Substitutions in a nanobody designed against an EthD family reductase

The target was an EthD family reductase from Spongiibacter.

Target sequence: MIKVSISYFRSDDGCFDHDYYLSTHIPMVKEVLGDVCVRCEIDKGMFGAKSEQQAEVVAAVQLYVTSVDDFNEKFSVAQKAIIRDIKNYTNIMPSMQFSEVVSL

Starting nanobody, numbered sequentially along the chain: QVQLQESGGGLVEAGGSLRLSCLGSGLESRFYEVGWFRQAPGKEREFVASINTIFGSINYADSVKGRFTISRDNAKNTVYLQMSSLKPEDTAVYYCAGEGLDGAPVWGQGTQVTVSS

Structure prediction before any mutation:
């Protein structure tokens, strides 16, 4: 199973609209991916290892997808629209990576 | 204020090669897309190539496909345009441009490329 991790790291001037991300942006991404997206987990950062530390990751999404090729095929068609929507919820540039989900 | 600075232009014979560089502090974190444009005398500025800094997707103008390669080195805050099989028609001022989430492009000053026959 392949996981697409998209993270937004805290910065001095960073702002993030979690409600828009959850209610508008992520639903748009899931519609684009369709059956390629098997599972989606959306994270809102709480705090660091100690409760007085600010979270390093402000928000993240984990998209569990059928394959890298399947994800790229669906995403490439809508990539520009998805990127253009980012400004509606944040000024933070996302960080993205693919991971293989390995069992313990 | 981020400034983009092009380098690597010059005079080269047809069939030759040049590599252009675009340097910008925080280039990856400030721009979701970085590209090269060119403007020949008396013509409109035209798209050459671009790279998406989030997803790594690359686009080329049809006129340069197979001859030009765009790449990046995030450690150096640099985007490159490797130009090969150069033609006199490639003669232009080449501009680097970055587009951020705020939608306003940032342009470099340009570097002259002259291809002699």
């Amino acid at each position: 199973m392949i996981k697409v991790s998209i993270s937004y790291f805290r910065s001095d001037d960073g702002c993030f609209d979690h409600d828009y991300y959850l209610s508008t942006h992520i639903p748009m991404v899931k519609e684009v991916l369709g059956d390629v997206c098997v599972r989606c987990e959306i994270d809102k950062g709480m705090f660091g290892a100690k409760s007085e530390q600010q979270a390093e990751v402000v928000a993240a999404v984990q998209l569990y997808v059928t394959s890298v090729d399947d994800f790229n095929e669906k995403f490439s068609v809508a990539q520009k629209a998805i990127i253009r929507d980012i400004k509606n919820y944040t000024n933070i540039m996302p960080s993205m990576q693919f991971s293989e989900v390995v069992s313990l | 204020q981020v400034q983009l600075q092009e380098s690597g232009g010059g005079l080269v014979e047809a069939g030759g090669s040049l590599r252009l560089s675009c340097l910008g502090s925080g280039l990856e974190s400030r721009f979701y897309e970085v590209g090269w444009f060119r403007q020949a005398p008396g013509k409109e500025r035209e798209f050459v190539a671009s790279i998406n800094t989030i997803f790594g997707s690359i686009n080329y103008a049809d006129s340069v496909k197979g001859r030009f390669t765009i790449s990046r080195d995030n450690a150096k805050n640099t985007v490159y345009l490797q130009m090969s099989s150069l033609k006199p028609e490639d003669t232009a001022v080449y501009y680097c441009a970055g587009e951020g989430l705020d939608g306003a492009p940032v342009w470099g000053q340009g570097t002259q490329v002259t291809v002699s026959s």

All structures and outcomes described here were predicted by computation, and none was measured in an experiment.

The first design made the substitution I54Q in the binder's CDR2 loop, where isoleucine rested against target residues M93 and P94. Compared with the starting nanobody, which served as the reference, it was predicted to be damaging. The complex could not be modelled with confidence, possibly because a polar amide is a poor partner for nonpolar methionine and proline.

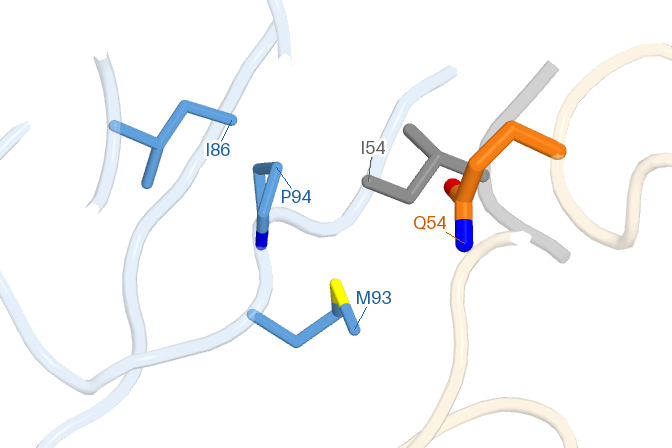
Binder substitution I54Q is shown near target I86, M93 and P94, with the old side chain gray, the new one orange and the target residues blue. Each close-up shows one of several predicted models, with close polar atoms joined by dashes; a bond that most other predictions lack is treated as absent in the text.

Y32D, in CDR1, replaced a tyrosine that lay against target I83 and M93. This was also predicted to be damaging, and no reliable binding arrangement emerged. Aspartate is short and costly to strip of water, which may have made it unsuitable beside those hydrophobic side chains.

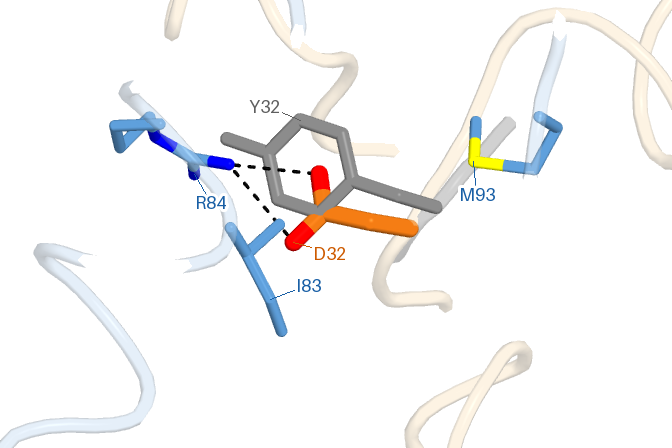
Y32D is shown with target I83, R84 and M93.

The next design was N52L+F55V+A104S. In CDR2, N52 only grazed target Q79 and I83, while F55 contacted target F75, Q79, I83 and M96. A104, in CDR3, had no lasting contact. The combination was predicted to be advantageous and became the reference.

L52 settled against Q79, K80 and I83 in a helical part of the target, V55 kept the contacts with F75 and I83, and S104 stayed out of the interface. Elsewhere, binder Y32 reached target R84, binder E33 formed a salt bridge with that arginine, and binder L101 reached target K87. Leucine's fuller coverage of the helix was a plausible source of the gain, although this design did not separate the three substitutions.

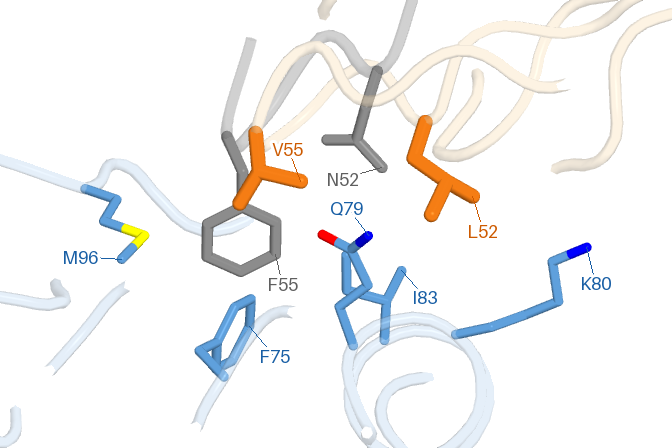
F55V and N52L appear beside target F75, Q79, K80, I83 and M96.

L101Y changed a CDR3 leucine that nestled among target I86, K87, N91, I92 and M93. It was predicted to be strongly damaging. The binder could no longer be placed reliably, perhaps because a long, rigid ring with a polar tip did not fit the space that held leucine.

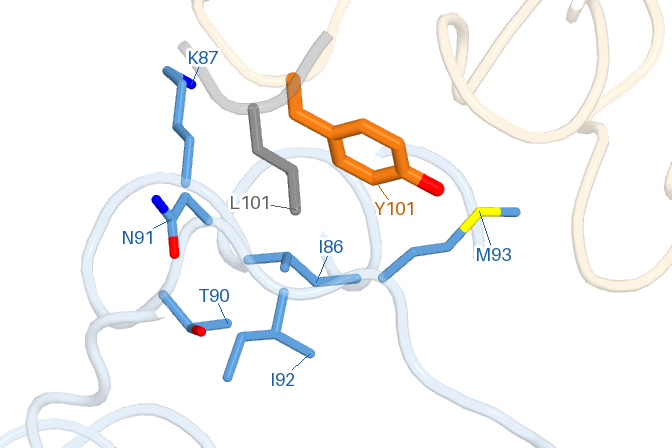
L101Y is drawn with target I86, K87, T90, N91, I92 and M93.

Y32F+V55F+L101F put a phenylalanine in each CDR. In the reference, Y32 touched target I83, R84 and M93, V55 touched target F75 and I83, and L101 occupied the site just described. The prediction classed this set as damaging. F32 and F101 kept their predecessors' partners, F55 added target M96, and binder E99 gained a salt bridge with target R84. The contacts therefore did not explain the decline.

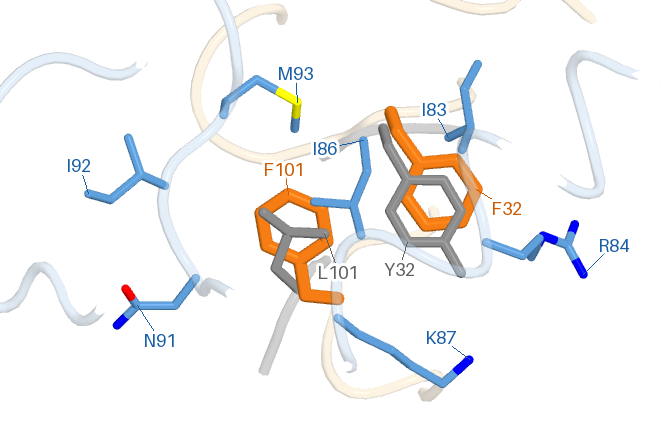
L101F and Y32F are shown among target I83, R84, I86, K87, N91, I92 and M93.

E33A+L52Y altered the CDR1 glutamate paired with target R84 and the leucine lying on target Q79, K80 and I83. Together they were predicted to be strongly damaging. A33 made no stable contact, and Y52 retained Q79 and I83 but not K80. Binder E99 paired with R84, but binder Y32, V55 and L101 lost touch with target M93, I83 and I92, respectively. Such scattered losses suggested that the binder had shifted, which either substitution could have caused.

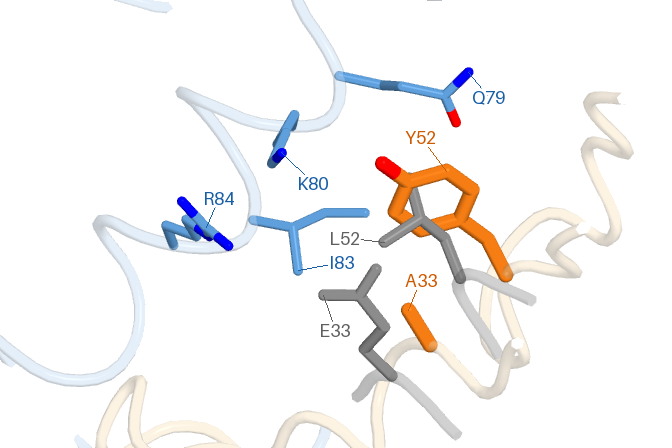
L52Y and E33A appear with target Q79, K80, I83 and R84.

L52E+V55F changed the same leucine along with the valine beside target F75 and I83. A strongly damaging effect was predicted. F55 spread across target F75, Q79, I83 and M96, but E52 held only I83, and binder Y32 and E33 both lost target R84. Although target K80 was nearby, the new glutamate formed no salt bridge with it, hinting that this spot called for nonpolar surface more than an opposite charge.

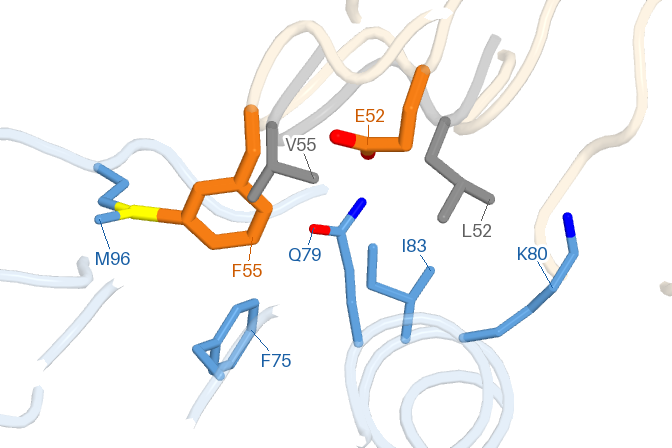
V55F and L52E are drawn beside target F75, Q79, K80, I83 and M96.

L52A shortened the side chain covering target Q79, K80 and I83 to a methyl group. This alone was predicted to be strongly damaging, and it left no dependable model of the complex. The result supported the idea that leucine's reach toward the helix mattered.

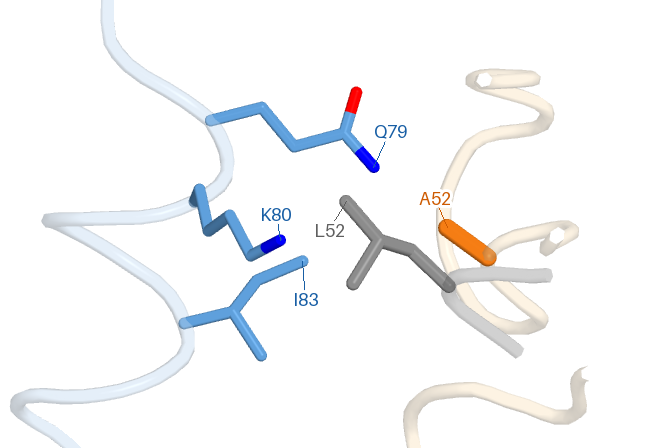
L52A is shown with target Q79, K80 and I83.

Y32Q+S57T replaced the tyrosine against target I83, R84 and M93 and a CDR2 serine that hydrogen-bonded to target Q79. The pair was predicted to be advantageous and was carried forward as the reference.

Q32 still touched target I83 and M93, though not R84, while T57 kept the hydrogen bond and also leaned against Q79. Binder E33 lost its salt bridge to R84, V55 lost target I83, and L101 lost target K87. Threonine adds a methyl group while preserving serine's hydroxyl, which may have improved the fit, but the credit could not be assigned to either substitution.

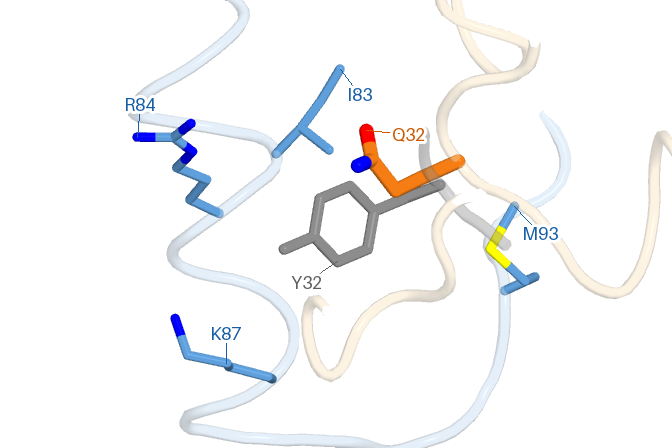
Y32Q appears beside target I83, R84, K87 and M93.

I54V removed one carbon from an isoleucine that now contacted target I83, M93, P94 and M96. Small as it was, the substitution was predicted to be strongly damaging. V54 reached only M93 and P94. Hydrophobic character was apparently insufficient here without the length to span the patch.

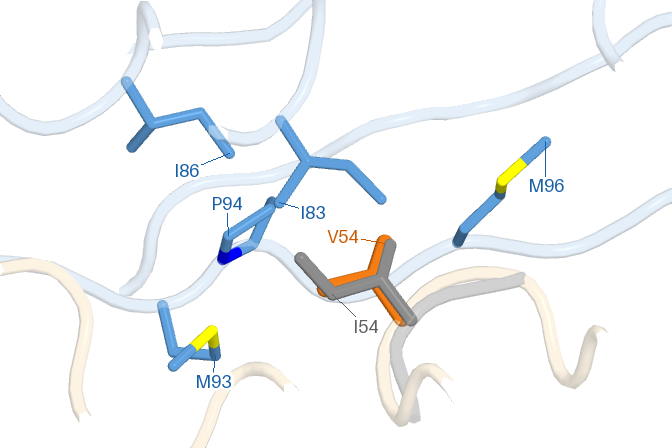
I54V is drawn with target I83, I86, M93, P94 and M96.

Q32R exchanged the glutamine lying on target I83 and M93 for arginine. The prediction was advantageous, and R32 joined the reference. It lay against target I83 and R84, giving up M93 and bringing its positive charge close to that of R84. Like charges ordinarily repel, so the contacts gave no clear reason for the gain, though arginine's long hydrocarbon stem may have suited I83.

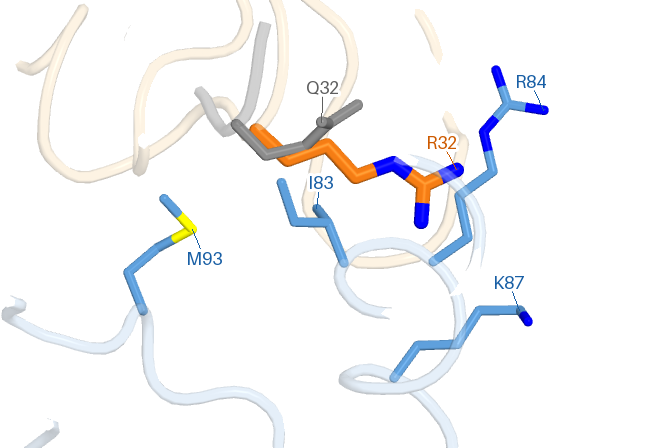
Q32R is shown near target I83, R84, K87 and M93.

R32I then swapped that arginine, beside target I83 and R84, for a branched hydrophobic residue. It was predicted to be tolerated, leaving the design essentially level, and the reference kept R32. I32 contacted target I83 and M93, while binder E99 formed a salt bridge with R84. A positive charge thus seemed unnecessary at position 32.

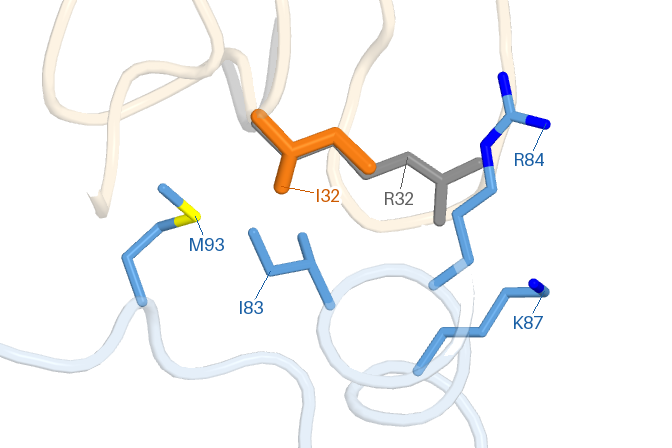
R32I appears with target I83, R84, K87 and M93.

In I54E+L101Y, the outgoing isoleucine touched target I83, M93 and P94, and the outgoing leucine touched target I86, N91 and M93. This pairing was predicted to be strongly damaging, with the binder's placement left uncertain. L101Y had already fared poorly alone, and a carboxylate facing a nonpolar patch may have added to the cost.

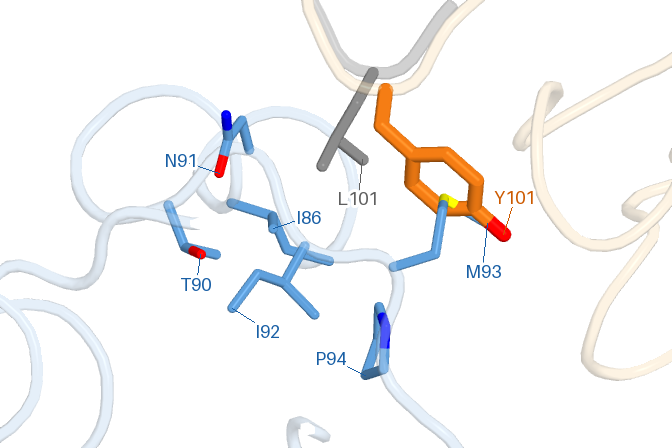
L101Y is shown near target I86, N91 and M93, with the variant laid onto the reference pose.

S29Y+D102S changed two residues at the rim: S29 in CDR1 brushed target M93, and D102 in CDR3 brushed target K87. The predicted effect was strongly damaging, and no trustworthy complex resulted. Such faint original contacts did not account for this. Crowding by tyrosine or a change in loop shape was possible, but neither was established.

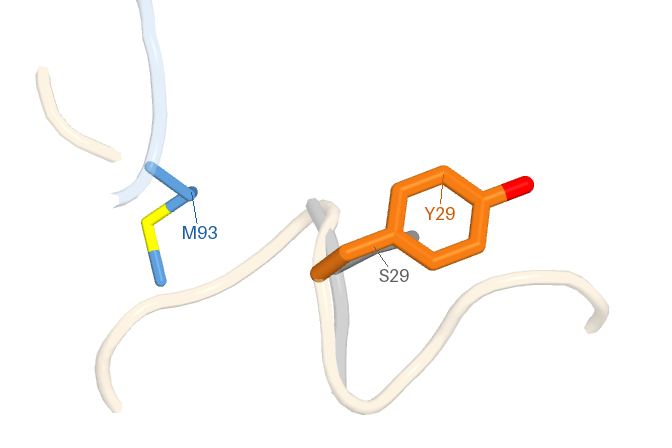
S29Y is drawn beside target M93, with the variant superimposed on the reference pose.

L52R+I54D introduced charges where leucine met target Q79, K80 and I83 and isoleucine met target I83, M93 and P94. These substitutions were predicted to be strongly damaging and yielded no convincing bound structure. Arginine would probably have approached the like charge of K80, while aspartate would have faced a hydrophobic surface offering little in return for lost water.

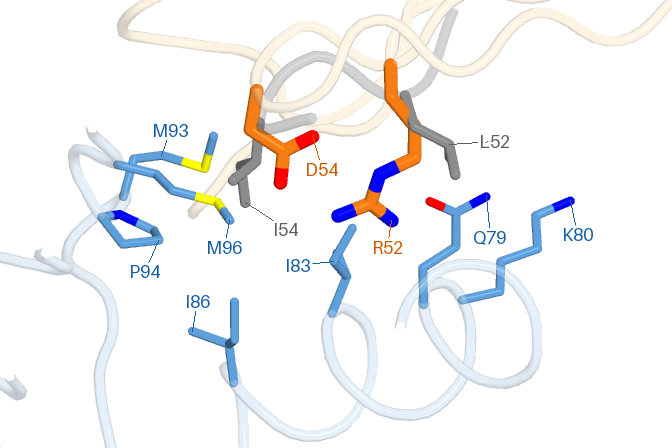
I54D and L52R appear near target Q79, K80, I83, M93 and P94, with the variant overlaid on the reference pose.

L101Q placed an amide of similar size where leucine contacted target I86, N91 and M93. It too was strongly damaging in the prediction, and the binding geometry was unresolved. Taken with the tyrosine variant and the phenylalanine-containing design, this suggested a site that favored both nonpolar character and leucine's compact shape.

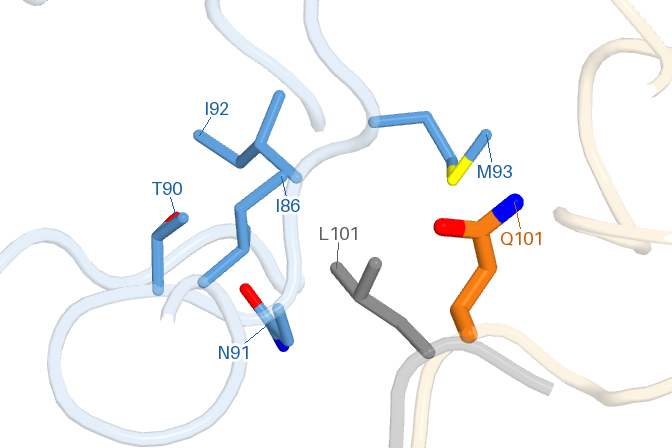
L101Q is shown with target I86, T90, N91, I92 and M93, with the variant placed in the reference pose.

L52S put a small polar residue in place of the leucine on target Q79, K80 and I83. This substitution was predicted to be damaging. S52 only skimmed Q79 and I83, and a salt bridge that binder E33 made with target K80 in the current reference disappeared. Binder R32 picked up target M93 and V55 picked up Q79, but serine, like alanine, was probably too short to cover the helix.

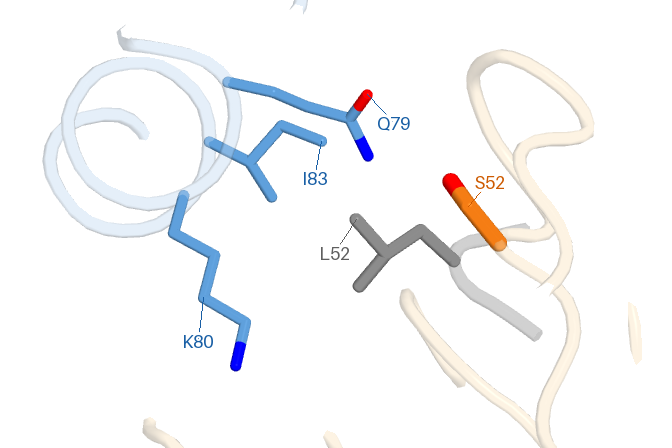
L52S is drawn beside target Q79, K80 and I83.

L52F replaced the same leucine with an aromatic ring. The outcome was predicted to be strongly damaging. F52 still contacted target Q79, K80 and I83, yet binder E33 lost its salt bridge with K80 and binder I54 lost I83. The bulkier ring may have kept its own contacts at its neighbors' expense.

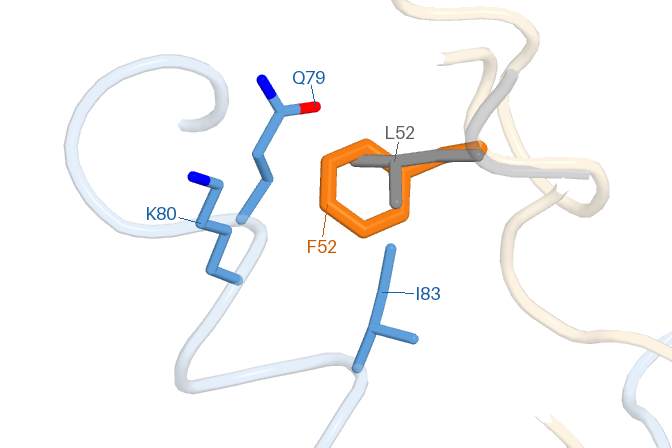
L52F appears with target Q79, K80 and I83.

R32K+I54Y changed the arginine against target I83 and R84 and the isoleucine against target I83, M93 and P94. The combination was predicted to be strongly damaging. K32 touched only I83, whereas Y54 kept isoleucine's partners, added target M96 and hydrogen-bonded to the backbone of P94. Binder V55 gained target Q79, but T57 no longer leaned on it, and E33 lost its salt bridge with target K80. The large tyrosine may have displaced the loop, though its effect was not separated from that of lysine.

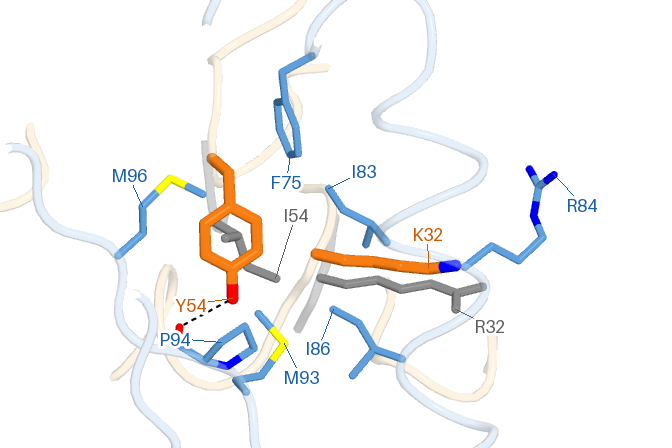
I54Y and R32K are shown among target F75, I83, R84, I86, M93, P94 and M96.

The best design overall was the reference established by Q32R. It carried Y32R+N52L+F55V+S57T+A104S relative to the start, a set predicted to be strongly advantageous, and its interface was modelled with confidence.

Final nanobody sequence: QVQLQESGGGLVEAGGSLRLSCLGSGLESRFREVGWFRQAPGKEREFVASILTIVGTINYADSVKGRFTISRDNAKNTVYLQMSSLKPEDTAVYYCAGEGLDGSPVWGQGTQVTVSS

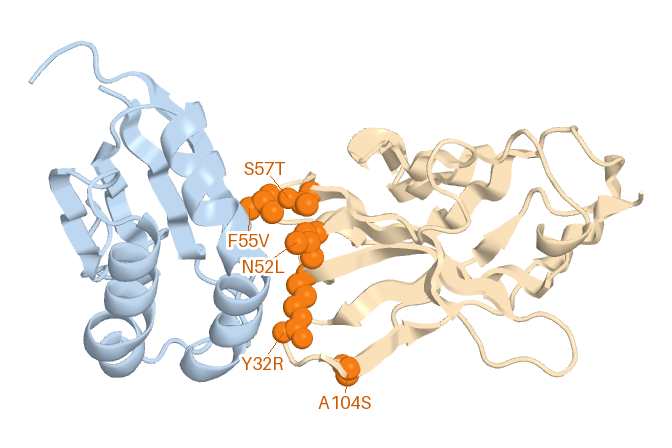
The whole final complex is shown with the target pale blue, the binder pale orange and the side chains that differ from the start as orange spheres.

Against this target, the predictions favored medium-sized aliphatic side chains covering the surface around I83 and M93. Three binder positions appeared to carry the interface: L52 on target Q79, K80 and I83, I54 on target I83, M93 and P94, and L101 on target I86, N91 and M93. Every design that replaced one of them fared worse, whether the replacement was smaller, aromatic, polar or charged.

Around that core, the favored binder had V55 against target F75, I83 and M96, T57 hydrogen-bonded to target Q79, and E33 paired with target K80, although none of these positions was changed alone. Position 32 was more permissive, with arginine and isoleucine serving about equally beside target I83. The predictions argued against aspartate there, against S29Y+D102S at the rim, and against adding aromatic bulk merely to gain contacts.